Mutating a minibinder against a Dismasvirus tail assembly chaperone

The binder covers a helical face of its target, a tail assembly chaperone from Dismasvirus, along with several neighbouring loops. Hydrophobic side chains lie among polar and charged ones on this surface, and the loops are rich in glycines and acidic residues. The binder is a 93-residue minibinder that meets it with its second and third helices.

Target sequence: MKTLTVAEFTEALDQVVQERGPDYVYQKEAGGDCFYSTPDGQPDCVVGAVLAKIAPEVFESLALLEAEVDDGNGGLCRAPAGGIIKFVRGYGDDEDARYAPHHLMEAESRDLAQALLALQTSQDVGETWGEARREFIGRLRSKAELVAA

Starting binder sequence: MSVKEQVERYIKLAERISSIISAQVDNEAVNFNLLQIDKLVEMVKKKMKQPLTQKELRSKLKLLKNAIKDTIRMLKRVDPKLSEEMAKLVEGN

Predicted complex (target, then binder):
Amino acid sequence: MKTLTVAEFTEALDQVVQERGPDYVYQKEAGGDCFYSTPDGQPDCVVGAVLAKIAPEVFESLALLEAEVDDGNGGLCRAPAGGIIKFVRGYGDDEDARYAPHHLMEAESRDLAQALLALQTSQDVGETWGEARREFIGRLRSKAELVAA
Amino acid sequence: MSVKEQVERYIKLAERISSIISAQVDNEAVNFNLLQIDKLVEMVKKKMKQPLTQKELRSKLKLLKNAIKDTIRMLKRVDPKLSEEMAKLVEGN
């Protein structure tokens, strides 16, 4: 089981934001859903992109959960795996674990788990990846910085 | 009711639900769901300071509805009576 650290995640997040550009806004599918992976299994959202760099086994598990399946009518469909916190040990809903493994990873601290939530929420509401990174960093420092910002 | 008005109503609903649950429940998983609601409300309010398209508004509305639903579902395992009360608040919104 992978344990995410602040240092490792922050370094990879910097790389991801630099590669796509700080002004990039994640492009949601038509239904308004956010996916870790594309239908062909490549990194899609900001969290998916970071996990593909630092925890490829976790990313592949999320991509498998999002894989296209038979819709029962001769076609294909897919559903998002869900919020990242469901997959961090100690923060998931046990009832949701029937559809998503809740043991994919650990966070080294509660502050890191809160920062992950801030990152994903920022992206999902349509902020740029640069803004989402700033929310991530701000959550790691203190709640007083959220008021100041 | 316009989509903008629906978003505004759901912001107030989310704040009310977060306030009620936080006053009555001290549980790690529930508390983390409330942090998600509080963060989402903060960020949606920030985005609402600018004109938004109908598509953007519907996206924010979906996020608010889902966060409330997830919180009520998590709460059901911890305090099923309070979860039912919160579900009734959502129905009456």

All the structures and binding outcomes described here come from computation, and none has been measured. Each step alters the best design so far and is compared with it.

1. Were the binder to carry L35R, how would it fare against the target? It would likely bind far worse than the starting design. The binder's L35, on helix 2, rests against target Q114, and with arginine there the model cannot place the binder reliably. A long, charged side chain probably suits this spot poorly, though no dependable new contacts are available to confirm that. Leucine stays.

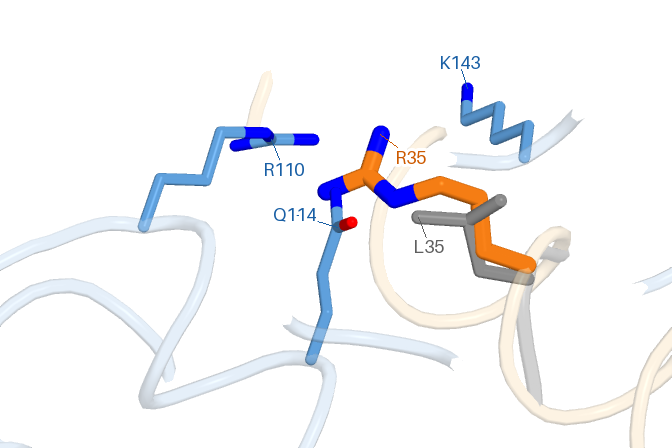
L35R laid onto the earlier design's pose near target R110, Q114 and K143, with the old side chain gray, the new one orange and target residues blue. These views use one predicted model apiece and draw its polar contacts as dashes; the text goes by what most predictions agree on, which may be fewer bonds.

2. Is Q36Y predicted to strengthen or weaken binding? It is predicted to weaken it. The binder's Q36, also on helix 2, lies against target L117, while the tyrosine variant has no clearly defined placement. An aromatic ring might seem a good partner for leucine, but it may be too bulky or rigid here. Glutamine is kept.

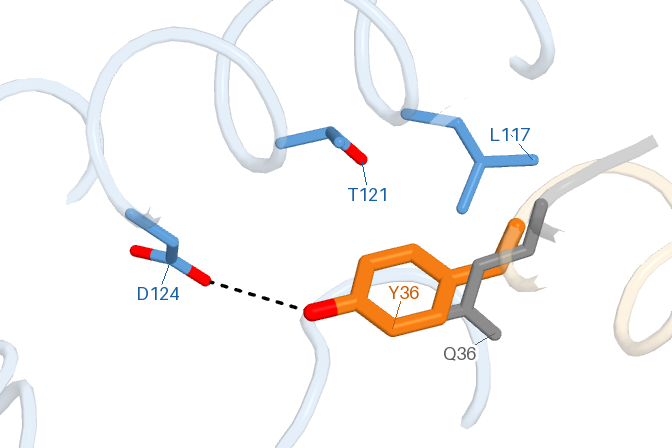
Q36Y beside target L117, T121 and D124.

3. Is it true that the L63Y variant and the best design so far bind about equally? No, the variant is predicted to bind far worse. On helix 3, the binder's L63 sits against D124 and V125 of the target. With tyrosine the modelled complex becomes uncertain, which suggests that the site cannot easily accommodate a larger ring with a polar tip. The mutation is dropped.

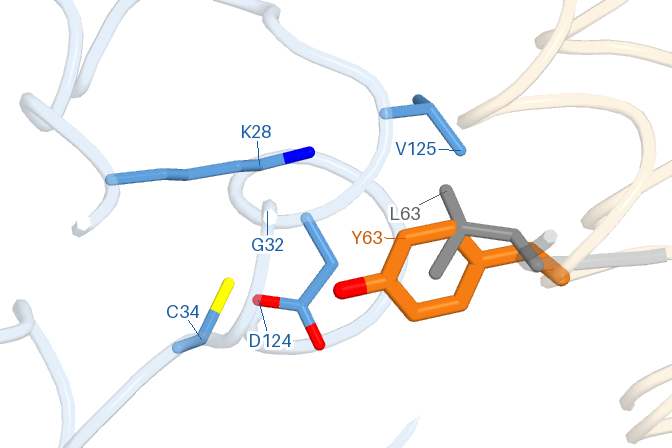
L63Y among target K28, G32, C34, D124 and V125.

4. Would you expect M74Q to make this a better or a worse binder? Neither, as predicted binding stays comparable. The binder's M74, on helix 3, only grazes target G92, and glutamine only grazes target D93. With so little contact, the change in polarity seems to matter little. Methionine remains.

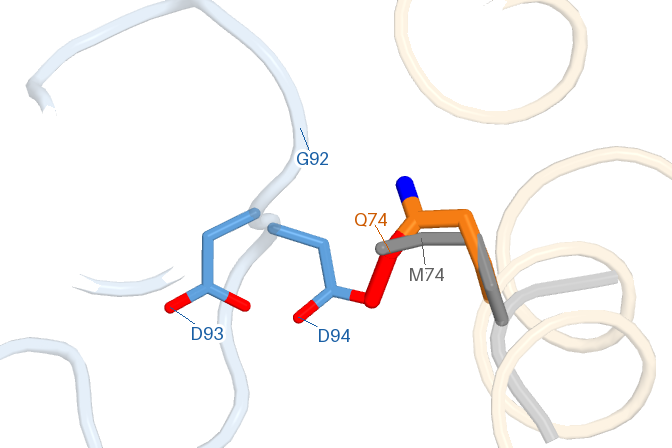
M74Q near target loop residues G92, D93 and D94.

5. What does K60H do to binding? It greatly enhances predicted binding. The lysine, on binder helix 3, forms a hydrogen bond with the backbone of target V125, whereas histidine lies against that residue. Elsewhere, binder K47 trades contact with target E127 for V125, binder S59 gains a hydrogen bond to the backbone of target G32, and binder D70 gains a salt bridge to target K86. The compact ring may let the whole helix settle more favorably. K60H is carried forward.

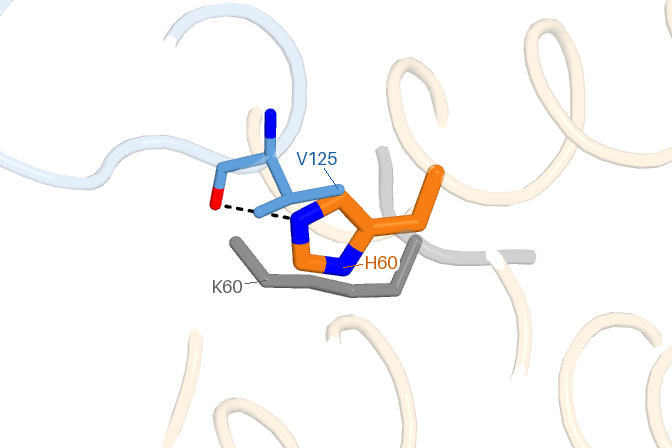
K60H next to target V125.

6. Does M43K+R77K strengthen or weaken the complex? It strengthens the modelled complex. On helix 2, binder M43 touches target T121, S122 and V125. Lysine keeps the V125 contact and forms salt bridges with target E127 and E135, although binder K46 loses its own bridge to E127. On helix 3, binder residue 77 pairs with target D93 and E95 as either arginine or lysine. The new charge pairs make position 43 a plausible source of the gain, but neither mutation is tested alone. Both are carried forward.

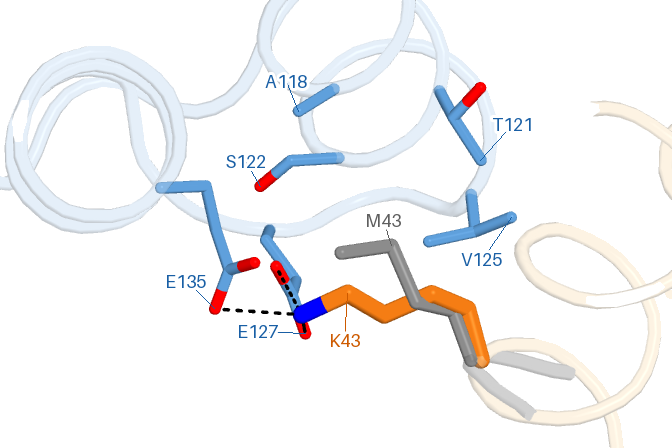
M43K with target A118, T121, S122, V125, E127 and E135.

7. If the binder carried L63S, how would it compare with the best design so far? Its predicted binding would be far worse. Binder L63 now leans on target D124, and the serine variant finds no convincing position on the target. Since small serine and large tyrosine both fare badly, the site appears to need something close to leucine in size and hydrophobic character. Leucine is retained.

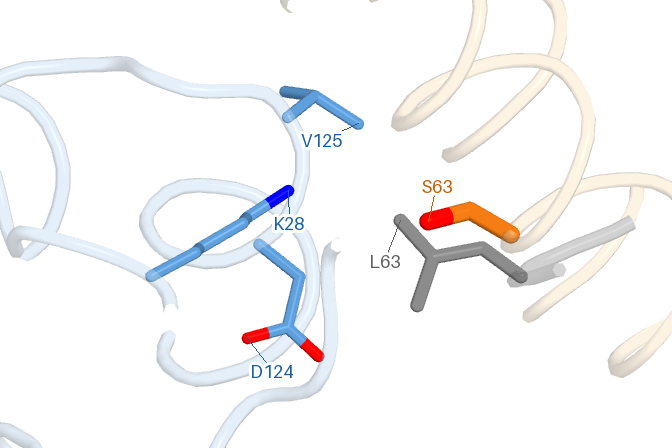
L63S near target K28, D124 and V125.

8. Is K62H expected to tighten or loosen binding? It is expected to loosen it greatly. From helix 3, binder K62 makes a salt bridge with target D33 and a hydrogen bond to the backbone of target G31. Histidine offers only a hydrogen bond to D33. Binder K55 and S59 also lose contacts with target K28, although binder L63 gains one with target V125. This loop seems to need the reach and positive charge of lysine, which stays.

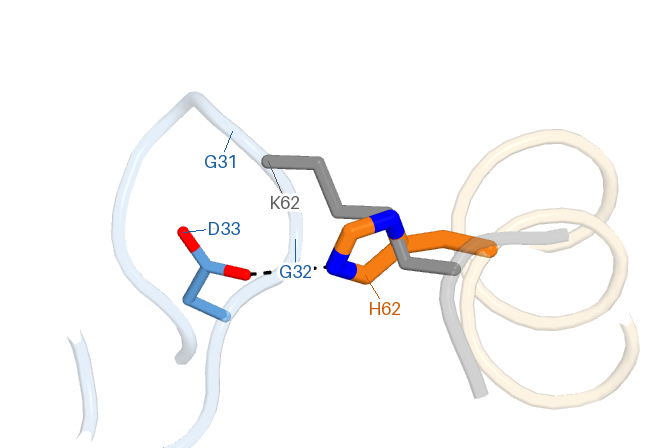
K62H facing target G31, G32 and D33.

9. Is it fair to say that F32H+S59T leaves binding about the same? No, computed binding is far worse. Binder F32, on helix 2, nestles among target I85, Y91, A113, Q114 and L117. Binder S59, on helix 3, forms hydrogen bonds with target K28 and the backbone of target G32. The double mutant cannot be positioned with any certainty. A polar histidine in a largely hydrophobic pocket is a likely cause, but threonine's extra methyl group could also crowd the loop, and the two effects cannot be separated. Neither mutation is kept.

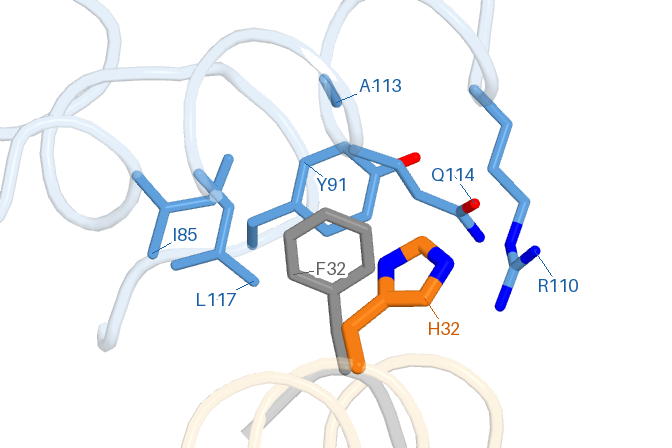
F32H laid onto the earlier design's pose among target I85, Y91, R110, A113, Q114 and L117.

10. Does K39L turn this into a better or a worse binder? A better one, by prediction. The lysine on binder helix 2 touches target T121 and forms a salt bridge with target E135, while leucine turns to target L117 and A118. Binder F32 exchanges target L117 for R110, binder L63 picks up target V125, and binder K55 lets go of target K28. Hydrophobic contact seems to be worth more here than the salt bridge, perhaps because binder K43 already pairs with E135. K39L is carried forward.

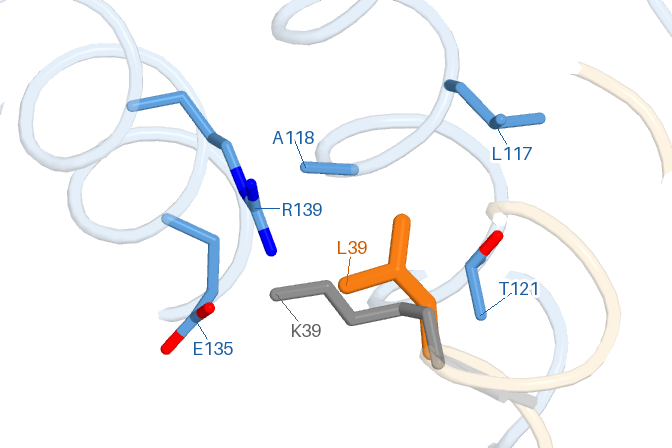
K39L with target L117, A118, T121, E135 and R139.

11. What effect does A29V have on binding? It leaves predicted binding essentially unchanged. Binder A29, on helix 2, just brushes target Y91. Valine makes fuller contact with it, while binder K77 stops resting against target D93. The added bulk brings no evident net benefit, so alanine stays.

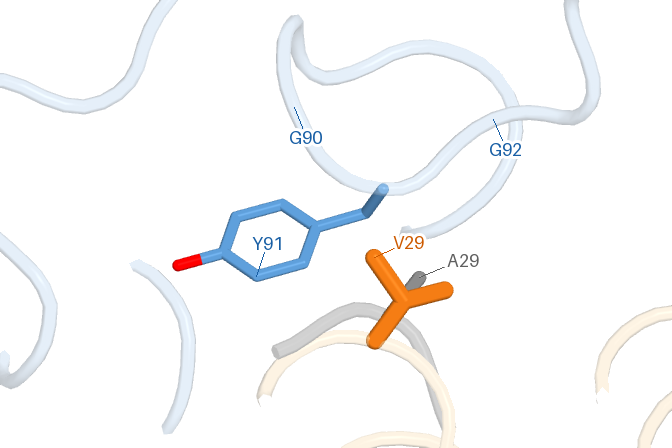
A29V beside target G90, Y91 and G92.

12. Does Q54E make the complex stronger or weaker? In the model it does neither. Binder position 54, on helix 3, has no lasting contact with the target as glutamine or as glutamate, which probably explains why the new charge is tolerated. Elsewhere, binder F32 swaps target R110 for L117. The mutation is not taken up.

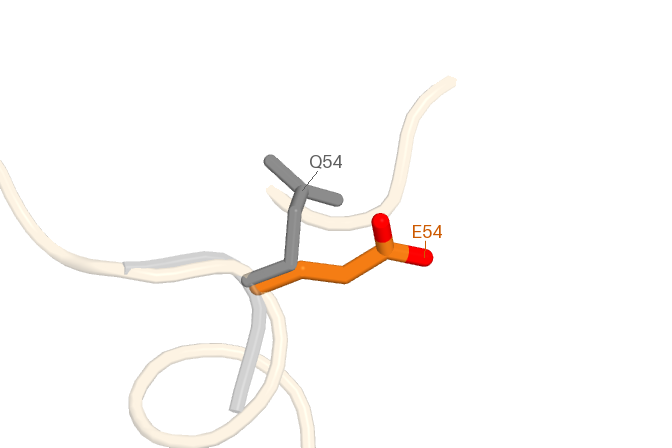
Q54E, with no target residue close enough to be drawn.

13. How would a binder carrying K47R fare? It would likely be on par with the best design so far. Binder K47, on helix 2, touches target V125 and forms a hydrogen bond with the backbone of target G126. Arginine touches both and bonds to the V125 backbone instead. Binder F32 adds target L117, and target D93 gains a salt bridge from binder R73 but loses contact with binder M74. Either long, basic side chain seems to serve, and lysine remains.

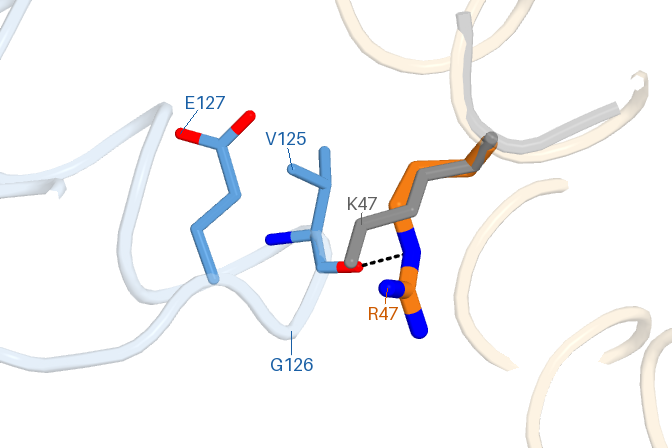
K47R alongside target V125, G126 and E127.

14. Is L39E+H60E predicted to strengthen or weaken binding? It is predicted to weaken it greatly. Binder residue 39 gives up target L117 and A118 for a salt bridge with target R139, while binder residue 60 still touches target V125. The binder shifts, and its E28, K47 and K77 lose contacts with target Y91, G126 and D93, respectively. Lost hydrophobic contact may be responsible, as may negative charge added near an acidic part of the target, but neither mutation can be blamed alone. Both are discarded.

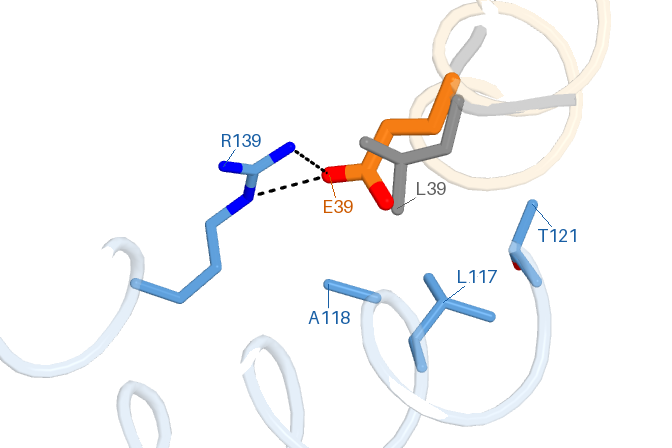
L39E near target L117, A118, T121 and R139.

15. Is it true that the K43R variant binds about as well as the best design so far? Yes, the two are predicted to be about equal. On binder helix 2, arginine preserves lysine's salt bridges to target E127 and E135 and its contact with target V125. Binder F32 and K77 add contacts with target L117 and E95, respectively. The positive charge appears to matter more than which residue supplies it. Lysine is kept.

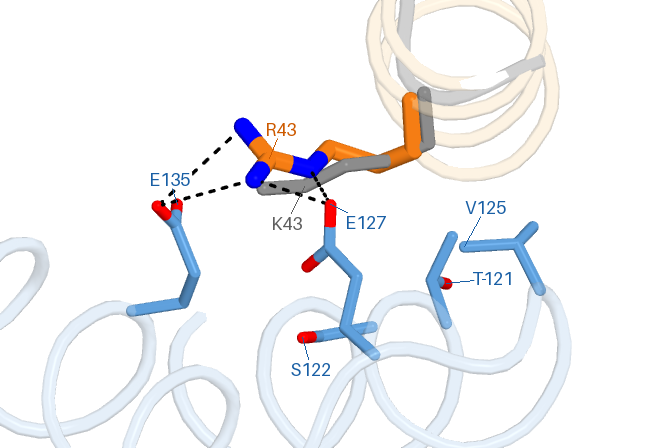
K43R with target T121, S122, V125, E127 and E135.

16. Would Q50K make for a better or a worse binder? Neither, since computed binding remains comparable. Position 50 lies in the binder's loop between helices 2 and 3, where neither side chain keeps hold of the target. Farther away, binder R73 and K77 gain salt bridges to target D93 and D94, respectively, and K77 no longer lies against D93, with no apparent net effect. Glutamine stays.

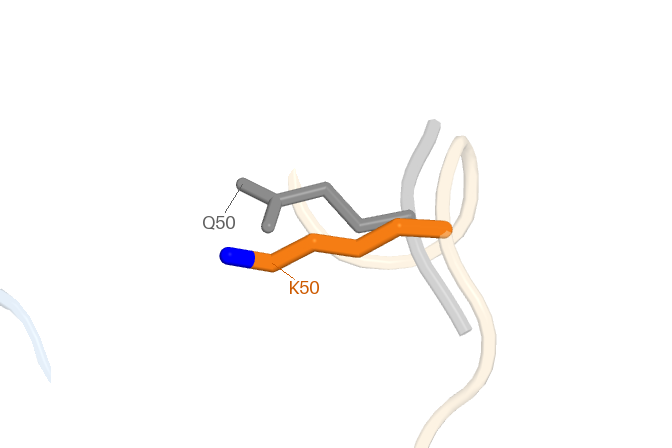
Q50K, with no target residue near enough to appear.

The best design overall carries K39L+M43K+K60H+R77K. It is predicted to bind far better than the starting design, and its interface is modelled with confidence.

Final binder sequence: MSVKEQVERYIKLAERISSIISAQVDNEAVNFNLLQIDLLVEKVKKKMKQPLTQKELRSHLKLLKNAIKDTIRMLKKVDPKLSEEMAKLVEGN

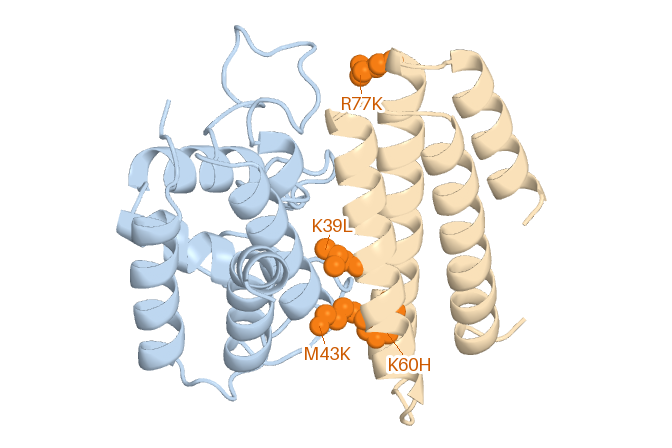
The whole final complex, with the target pale blue, the binder pale orange and the side chains that differ from the start as orange spheres.

What, then, does this target want from a binder? Along binder helix 2, the predictions favor a hydrophobic strip: F32 in the pocket around target I85, Y91 and A113, L35 against target Q114 and L117, and L39 against target L117 and A118. Beyond that strip they favor long, positive side chains, with lysine or arginine at binder position 43 to pair with target E127 and E135, and at position 47 to reach the nearby loop backbone.

On binder helix 3, the predictions favor H60 and L63 around target V125, and K62 reaching target D33 and the G31 backbone. Salt bridges from binder E28, D70 and K77 to target R110, K86 and D93, respectively, round out the modelled interface. The mutations tried at binder positions 29, 50, 54 and 74 make little predicted difference.

The predictions argue against arginine at binder position 35, tyrosine at 36, histidine at 62, and tyrosine or serine at 63. They also disfavor F32H+S59T and L39E+H60E, each judged only as a pair. Overall, they favor hydrophobic side chains of fitting size at the centre of the interface, with positive charges placed where they can reach the target's acidic residues.